The target was a toxin of the RelE/ParE family, from a type II toxin-antitoxin system in Actinomycetota. The binder, a nanobody, approached a site made of helical surface and a neighbouring strand.

Target sequence: MTADEPYQIVVARSAARAIAEELPEFVATAVVETITGPLLSDPRRLGAALRNELEGLWSLRRDAYRVVYRIDDARREVVVLRVGHRREVYRPA

Starting nanobody: QVQLVESGGGLVQAGGSLRLSCAASESILNFQAIGWFRQAPGPEREFVATILIQVDIPYYRNSVKGRFTISRDNAKNTVYLQMNNMKPEDTAVYYCAAAIRVDIKEPEKFDYWGQGTQVTVSS

Predicted starting complex, target first:
């Protein structure tokens, strides 16, 4: 029933700062295109579920960078929590 | 037909502030990006600031970071550029532009343009 209704995007402050200030521009553009388009159509297909202490979260790949997000079906939102280099994005804050 | 109308330009002394407004004839949520470009004497329009509408993420030319702030009011279909601590090199005609695809700073990628508003910073 919800397959035809797209999710809405929410970007946490730290993720927004990373996109604006920390990513190479071509990566930032690609990330924004992905999270405002294909990610919202099928967020479980586009990324992979994370495990262990990150269980309940999801990750998608863009070059050496990763987008970590949560899917909130009740609110129909995809919440982007972190964006960063694969070596750092999964570390505890 | 999409129209963008700039206002708020004028003369200001160095160190002063101005706020530019860009009123769109339709919802700004219809665009992926709205930004400000400026043209001083010379052929090129220079990127100043852009906001990515769907994610509310701003980008700035390095020389204006910390001095300029881009913001928006969805209810008024308006994007603003707050320009503080202005310098003579900020003197230019400022243009508002909107894009239907995600883009940040390439003028040729922006689909709709205003007619421009003059900003003059005296020393």
């Amino acid at each position: 029933m919800t397959a035809d209704e797209p999710y809405q995007i929410v970007v946490a402050r730290s993720a927004a700062r990373a996109i604006a200030e920390e990513l190479p521009e071509f990566v930032a553009t690609a990330v924004v295109e992905t999270i405002t388009g294909p990610l919202l159509s099928d967020p479980r297909r586009l990324g992979a579920a994370l495990r262990n202490e990150l269980e309940g979260l999801w990750s998608l790949r863009r070059d050496a960078y990763r987008v970590v997000y949560r899917i909130d079906d009740a609110r129909r939102e995809v919440v982007v929590l972190r964006v960063g280099h694969r070596r750092e994005v999964y570390r505890p804050a | 037909q999409v129209q963008l109308v700039e206002s708020g330009g004028g003369l200001v002394q160095a160190g002063g502030s101005l706020r530019l407004s860009c009123a769109a004839s339709e919802s700004i949520l219809n665009f992926q990006a709205i930004g400000w470009f400026r043209q001083a004497p010379g052929p090129e329009r220079e990127f100043v600031a852009t906001i990515l509408i769907q994610v509310d993420i701003p980008y700035y030319r390095n020389s204006v970071k910390g001095r300029f702030t881009i913001s928006r009011d969805n209810a008024k279909n308006t994007v603003y550029l707050q320009m503080n601590n202005m310098k003579p090199e900020d003197t230019a005609v400022y243009y508002c532009a909107a894009a239907i695809r995600v883009d940040i700073k390439e003028p040729e990628k922006f689909d709709y343009w205003g007619q421009g508003t003059q900003v003059t910073v005296s020393s």

Residues were numbered sequentially along each chain, without an antibody numbering scheme. All structures and outcomes here came from computational prediction and may not match real binding.

The site comprised the target's strand residues I9 and V11 and helical residues A16, I19, A20, E21, E25, A28, T29, V32, E33, I35 and T36. The nanobody initially met it with two loops: CDR2, through L52, Q54, V55, I57 and Y59, and CDR3, through V102, I104 and K105. Each design was built on, and compared with, the best one so far, called the reference. Swaps were always in the nanobody.

## Design 1: position 104

Think of I to S at position 104 as a large downgrade to predicted binding. This CDR3 isoleucine had rested against the target's E25, and with serine the nanobody could not be placed reliably. A small polar side chain probably supplied too little surface here. The starting design remained the reference.

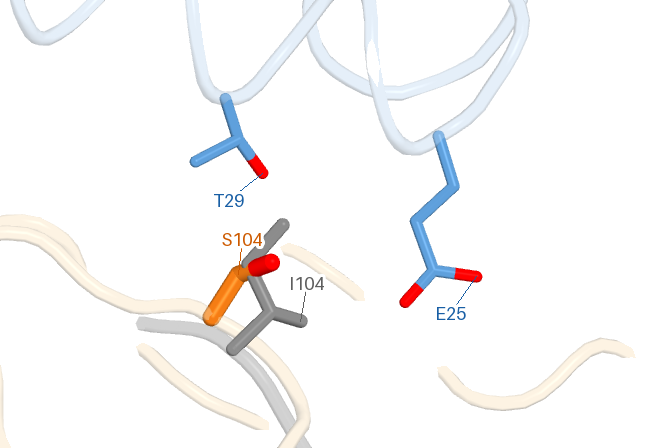
I to S at position 104 beside E25 and T29, with the old side chain gray, the new one orange and target residues blue. Dashes in these pictures mark polar contacts in a single prediction; the discussion ignores those that don't recur across predictions.

## Design 2: positions 52, 57 and 59

With L to F at position 52, I to T at 57 and Y to H at 59, the binder was predicted to grip far worse. In CDR2, L52 had touched the target's V32, I57 had covered A16, I19 and A20, and Y59 had contacted I19 and A20, hydrogen bonding to the I19 backbone. No dependable binding arrangement emerged. Added polarity may have suited this greasy patch poorly, but no swap was tested alone.

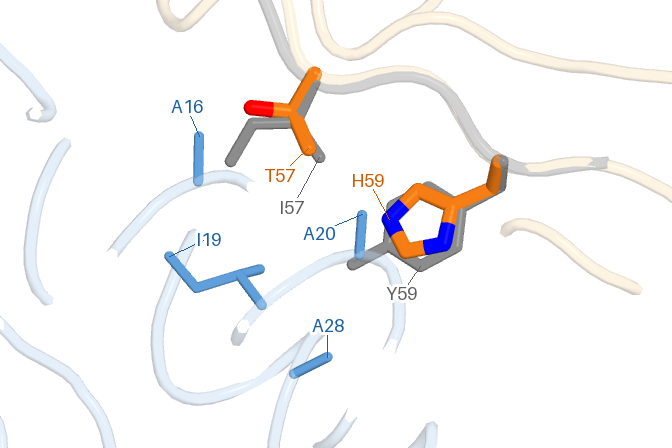
I to T at 57 and Y to H at 59, overlaid on the earlier pose near the target's A16, I19 and A20.

## Design 3: positions 59 and 105

Set against the reference, the variant with Y to V at position 59 and K to R at 105 was predicted to bind tighter. V59 kept only the contact with the target's A20, and CDR2 also lost some contact with V32 and A20 elsewhere. In CDR3, R105 retained lysine's packing and salt bridge with the target's E25, while adding a backbone hydrogen bond to E25 and a bond to the A20 backbone.

Arginine's broad, charged tip can reach several acceptors, which plausibly outweighed the losses, though the swaps came together. Both were carried forward.

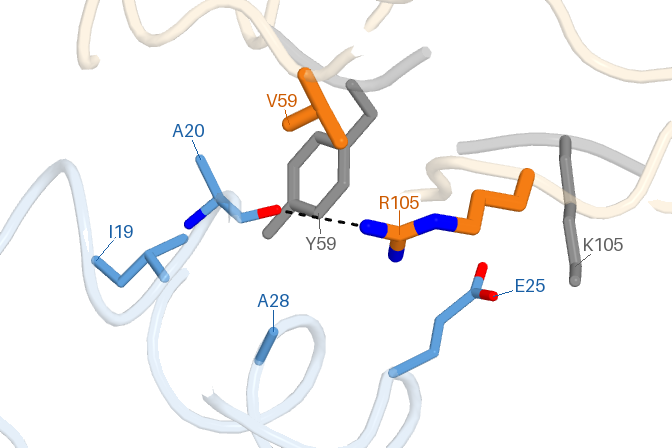
K to R at 105 and Y to V at 59, with the target's I19, A20 and E25.

## Design 4: positions 105 and 106

Applied to the reference, R to H at position 105 and E to R at 106 strongly disfavored predicted binding. H105 still touched the target's E25 but lost the salt bridge and both hydrogen bonds, and I104 lost its E25 contact. R106 removed a negative charge near E25 without finding a steady partner. Histidine, shorter and mostly neutral, seemed a poor substitute at 105.

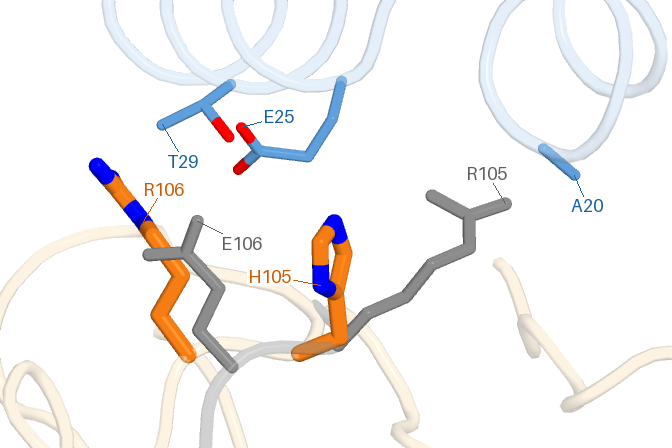
R to H at 105 and E to R at 106, near the target's A20, E25 and T29.

## Design 5: positions 54, 104 and 106

Given Q to E at position 54, I to L at 104 and E to R at 106, the target was expected to find the binder a far looser partner. Q54 had lain against the target's T36, and I104 against E25. The variant's placement was too uncertain to read new contacts. Another acid facing an acidic site, or altered branching at 104, could have contributed.

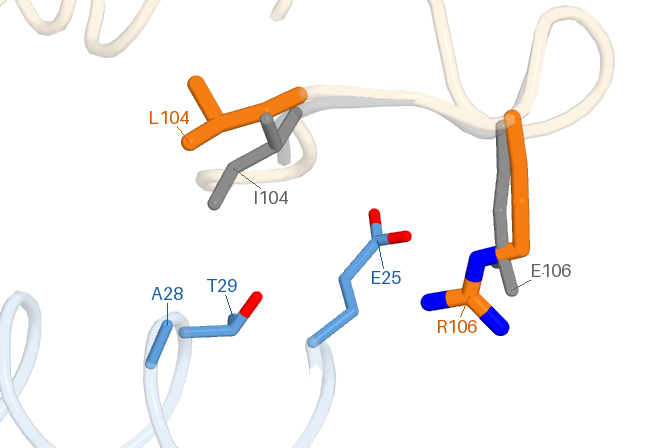
E to R at 106 and I to L at 104, overlaid on the earlier pose by the target's E25, A28 and T29.

## Design 6: positions 55 and 106

V to A at position 55 with E to Q at 106 amounted to a large downgrade in modelled binding. V55 had nestled against the target's V11 and I35, and the variant had no trustworthy placement. Neutralizing E106 should have eased repulsion from the target's E25, so the lost hydrophobic bulk at 55 was the likelier cause.

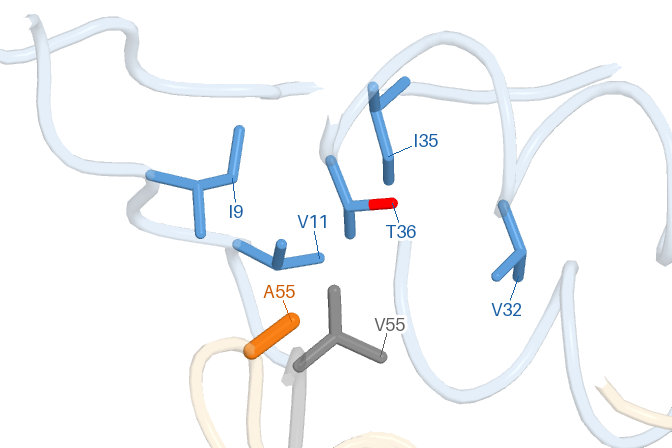
V to A at 55, among the target's I9, V11, V32 and I35.

## Design 7: positions 57 and 58

With I to H at position 57 and P to F at 58, the predicted grip was much poorer. I57 had sat on the target's A16 and I19, while P58 only grazed A20. How the variant would sit was unresolved. As in design 2, a polar residue had replaced I57, although exchanging proline for a bulky ring may also have disturbed CDR2.

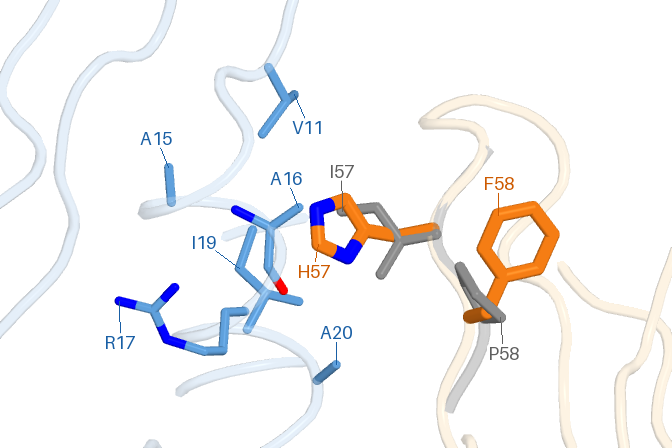
I to H at 57 and P to F at 58, overlaid on the earlier pose near the target's A16, I19 and A20.

## Design 8: position 102

Compared with the reference, the variant with V to K at position 102 was predicted to bind far more weakly. This CDR3 valine had fitted against the target's T29, V32 and E33, and lysine left no credible binding arrangement. The nearby acid did not make a positive charge welcome, probably because the spot needed a compact, nonpolar group.

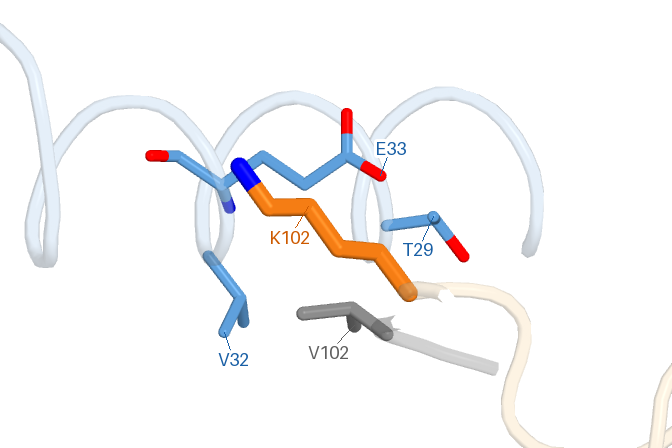
V to K at 102, overlaid on the earlier pose with the target's T29, V32 and E33.

## Design 9: positions 104 and 105

Together, I to K at position 104 and R to T at 105 heavily disfavored computed binding. Both original residues had contacted the target's E25, and the variant could not be positioned with confidence. Threonine could not supply arginine's reach or charge, and moving the charge one position along apparently did not compensate.

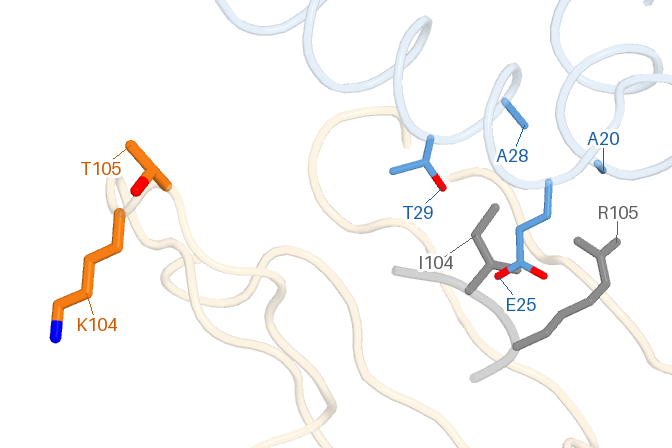
R to T at 105 and I to K at 104, overlaid on the earlier pose near the target's A20 and E25.

## Design 10: positions 32, 58 and 106

Once Q to R at position 32, P to T at 58 and E to R at 106 were introduced, the target was expected to find a tighter partner. In CDR1, Q32 had made no steady contact, whereas R32 formed a salt bridge with the target's E33 and a hydrogen bond to T36. R106 turned a like-charge encounter with E25 into a salt bridge, and T58, like proline, only brushed A20.

Elsewhere, V55 reached the target's I9, V102 gained a backbone hydrogen bond to E33, and I104 left E25. Better charge matching was a reasonable explanation, though E to R at 106 had also appeared in two much weaker designs. All three swaps entered the reference.

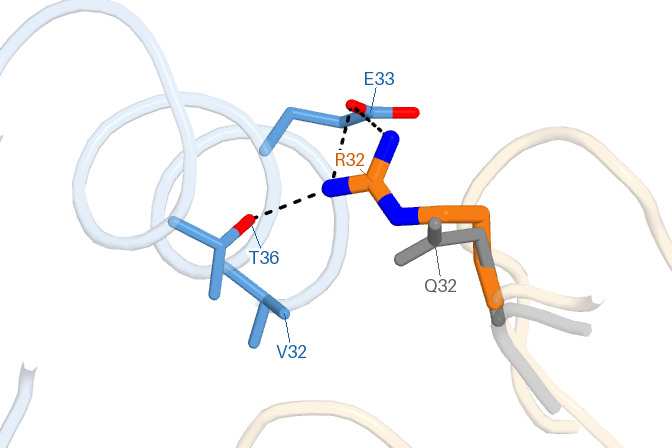
Q to R at 32, beside the target's V32, E33 and T36.

## Design 11: positions 32, 59 and 103

Think of R to K at position 32, V to I at 59 and D to Y at 103 as roughly neutral for predicted binding. K32 kept the salt bridge to the target's E33 but lost the bond to T36, and I59 still touched A20. Y103 removed a CDR3 acid near E25 without making steady contact, while I104 regained E25. Gains and losses may have cancelled, and the reference stood.

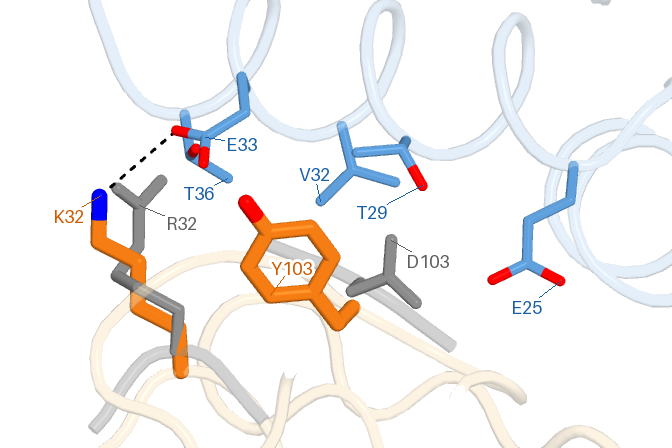
R to K at 32 and D to Y at 103, with the target's E25, E33 and T36.

## Design 12: position 107

With P to E at position 107, the binder was predicted to grip about the same. Neither side chain at this CDR3 position made steady contact with the target, so the added acid was presumably too distant to matter. The swap was not kept.

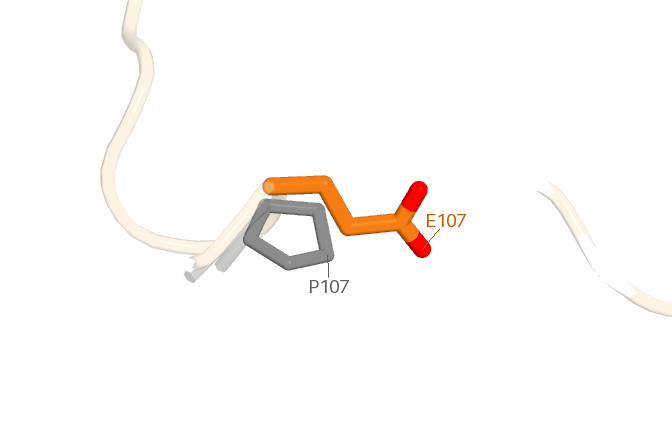
P to E at 107, with no target residue close enough to draw.

## Design 13: positions 102 and 105

Against the reference, the variant with V to L at position 102 and R to N at 105 was expected to bind much more weakly. L102 still met the target's T29, V32 and E33 but lost the backbone hydrogen bond. N105 merely skimmed E25, giving up arginine's salt bridge and hydrogen bonds. I57 gained contact with A20, but V55 lost I9, and the nanobody's framework K65 lost a salt bridge with E21. Both swaps probably carried a cost.

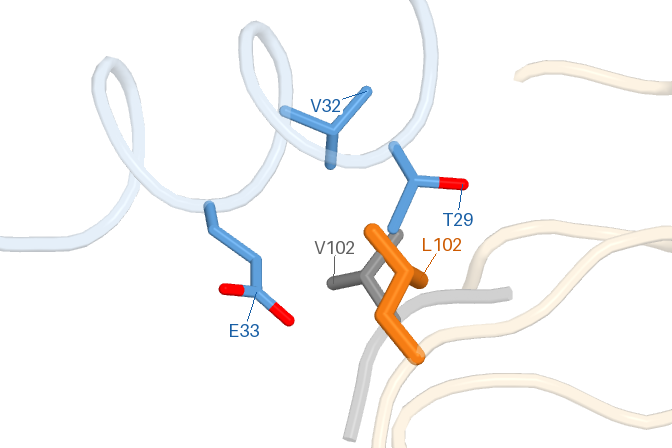
V to L at 102, against the target's T29, V32 and E33.

## Design 14: positions 32, 55 and 104

Applied together, R to K at position 32, V to M at 55 and I to K at 104 sharply disfavored modelled binding. M55 traded the target's I9 for V32, I35 and T36 while keeping V11. K104 left T29, touched A20, hydrogen bonded to the I19 backbone and formed a salt bridge with E25.

However, K32 now had no steady contact, and V102 lost T29 and its bond to E33. The longer side chains seemed to gain their contacts at the expense of existing ones.

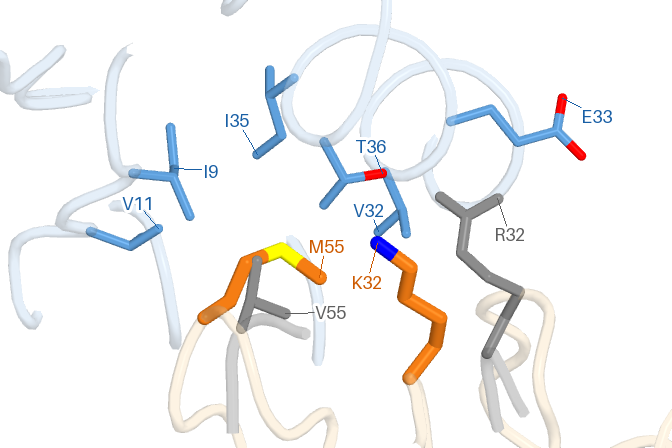
V to M at 55 and R to K at 32, near the target's I9, V11, E33, I35 and T36.

## Design 15: positions 102 and 104

With V to I at position 102 and I to Y at 104 built in, the target was predicted to find a looser partner. I102 retained contact with the target's T29, V32 and E33 but, like leucine, lost the backbone hydrogen bond. Residue 104 moved from T29 to E25 and A28. The extra bulk may have kept CDR3 from seating closely.

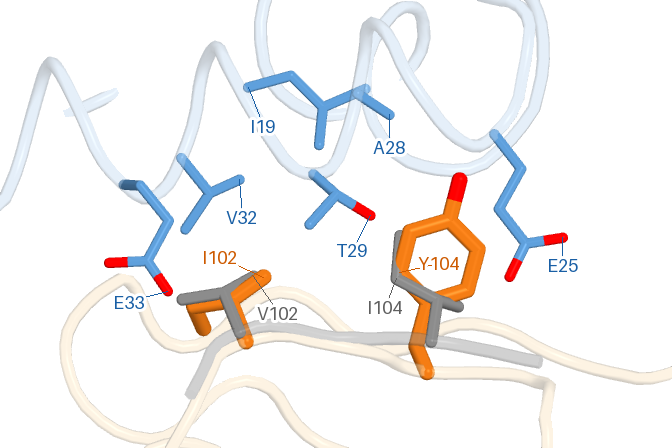
V to I at 102 and I to Y at 104, with the target's E25, A28, T29, V32 and E33.

## Design 16: positions 52 and 102

L to Y at position 52 with V to I at 102 was a large downgrade to expected binding. L52 had only lightly touched the target's I19 and V32. Y52 pressed on V32, but the whole nanobody shifted and I102 lost steady contact. CDR2 picked up new contacts with T36, V11 and A28, while R32 lost E33, Q54 lost T36 and V59 lost A20. Since I102 had stayed in place in design 15, the ring at 52 may have driven the shift.

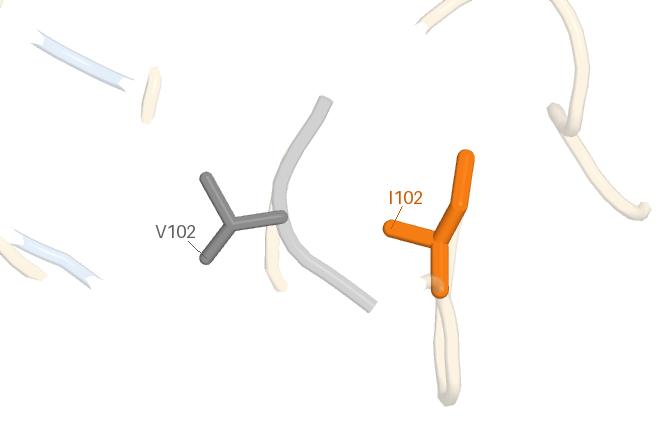
V to I at 102, with the old binder overlaid on the new pose and no target residue close enough to draw.

## Design 17: position 103

With D to H at position 103, the binder was predicted to grip better. The aspartate had sat close to the target's similarly charged E25, whereas histidine only brushed T29. This lone swap therefore probably helped by relieving repulsion. Tyrosine had removed the same charge in design 11, where the accompanying swaps may have masked a benefit. H103 was kept.

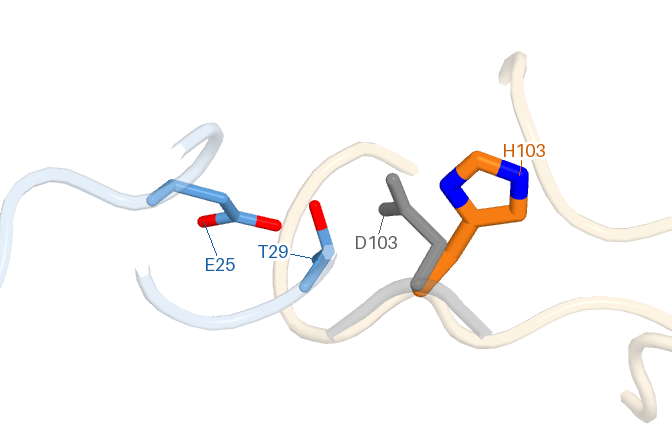
D to H at 103, near the target's E25 and T29.

## The final design and the target's preferences

Design 17 was the best overall, with a confidently modelled interface and far better predicted binding than the start. It carried Q to R at 32, P to T at 58, Y to V at 59, D to H at 103, K to R at 105 and E to R at 106.

Final sequence: QVQLVESGGGLVQAGGSLRLSCAASESILNFRAIGWFRQAPGPEREFVATILIQVDITVYRNSVKGRFTISRDNAKNTVYLQMNNMKPEDTAVYYCAAAIRVHIRRPEKFDYWGQGTQVTVSS

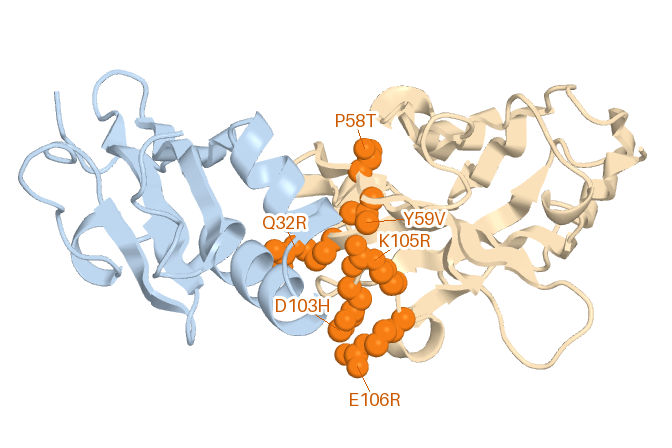
The final complex, with the target pale blue, the binder pale orange and side chains changed from the start as orange spheres.

The predictions favored a modestly sized, nonpolar core on the binder: V55 against the target's I9 and V11, I57 against A16 and I19, V59 against A20, L52 against V32, and V102 against T29, V32 and E33. I104 lay on T29 and Q54 on T36. Around this core, they favored arginine at 105, engaging the target's E25 and the A20 backbone, and a positive residue at 32 facing E33. Acids at 103 and 106 were best replaced, although the salt bridge from R106 was not among the final design's main contacts.

The predictions disfavored serine at 104 and lysine at 102 outright. Evidence from combined swaps also argued against shorter, uncharged residues at 105, polar ones at 57, rings at 52, extra bulk at 102, resizing 55, and other replacements for I104.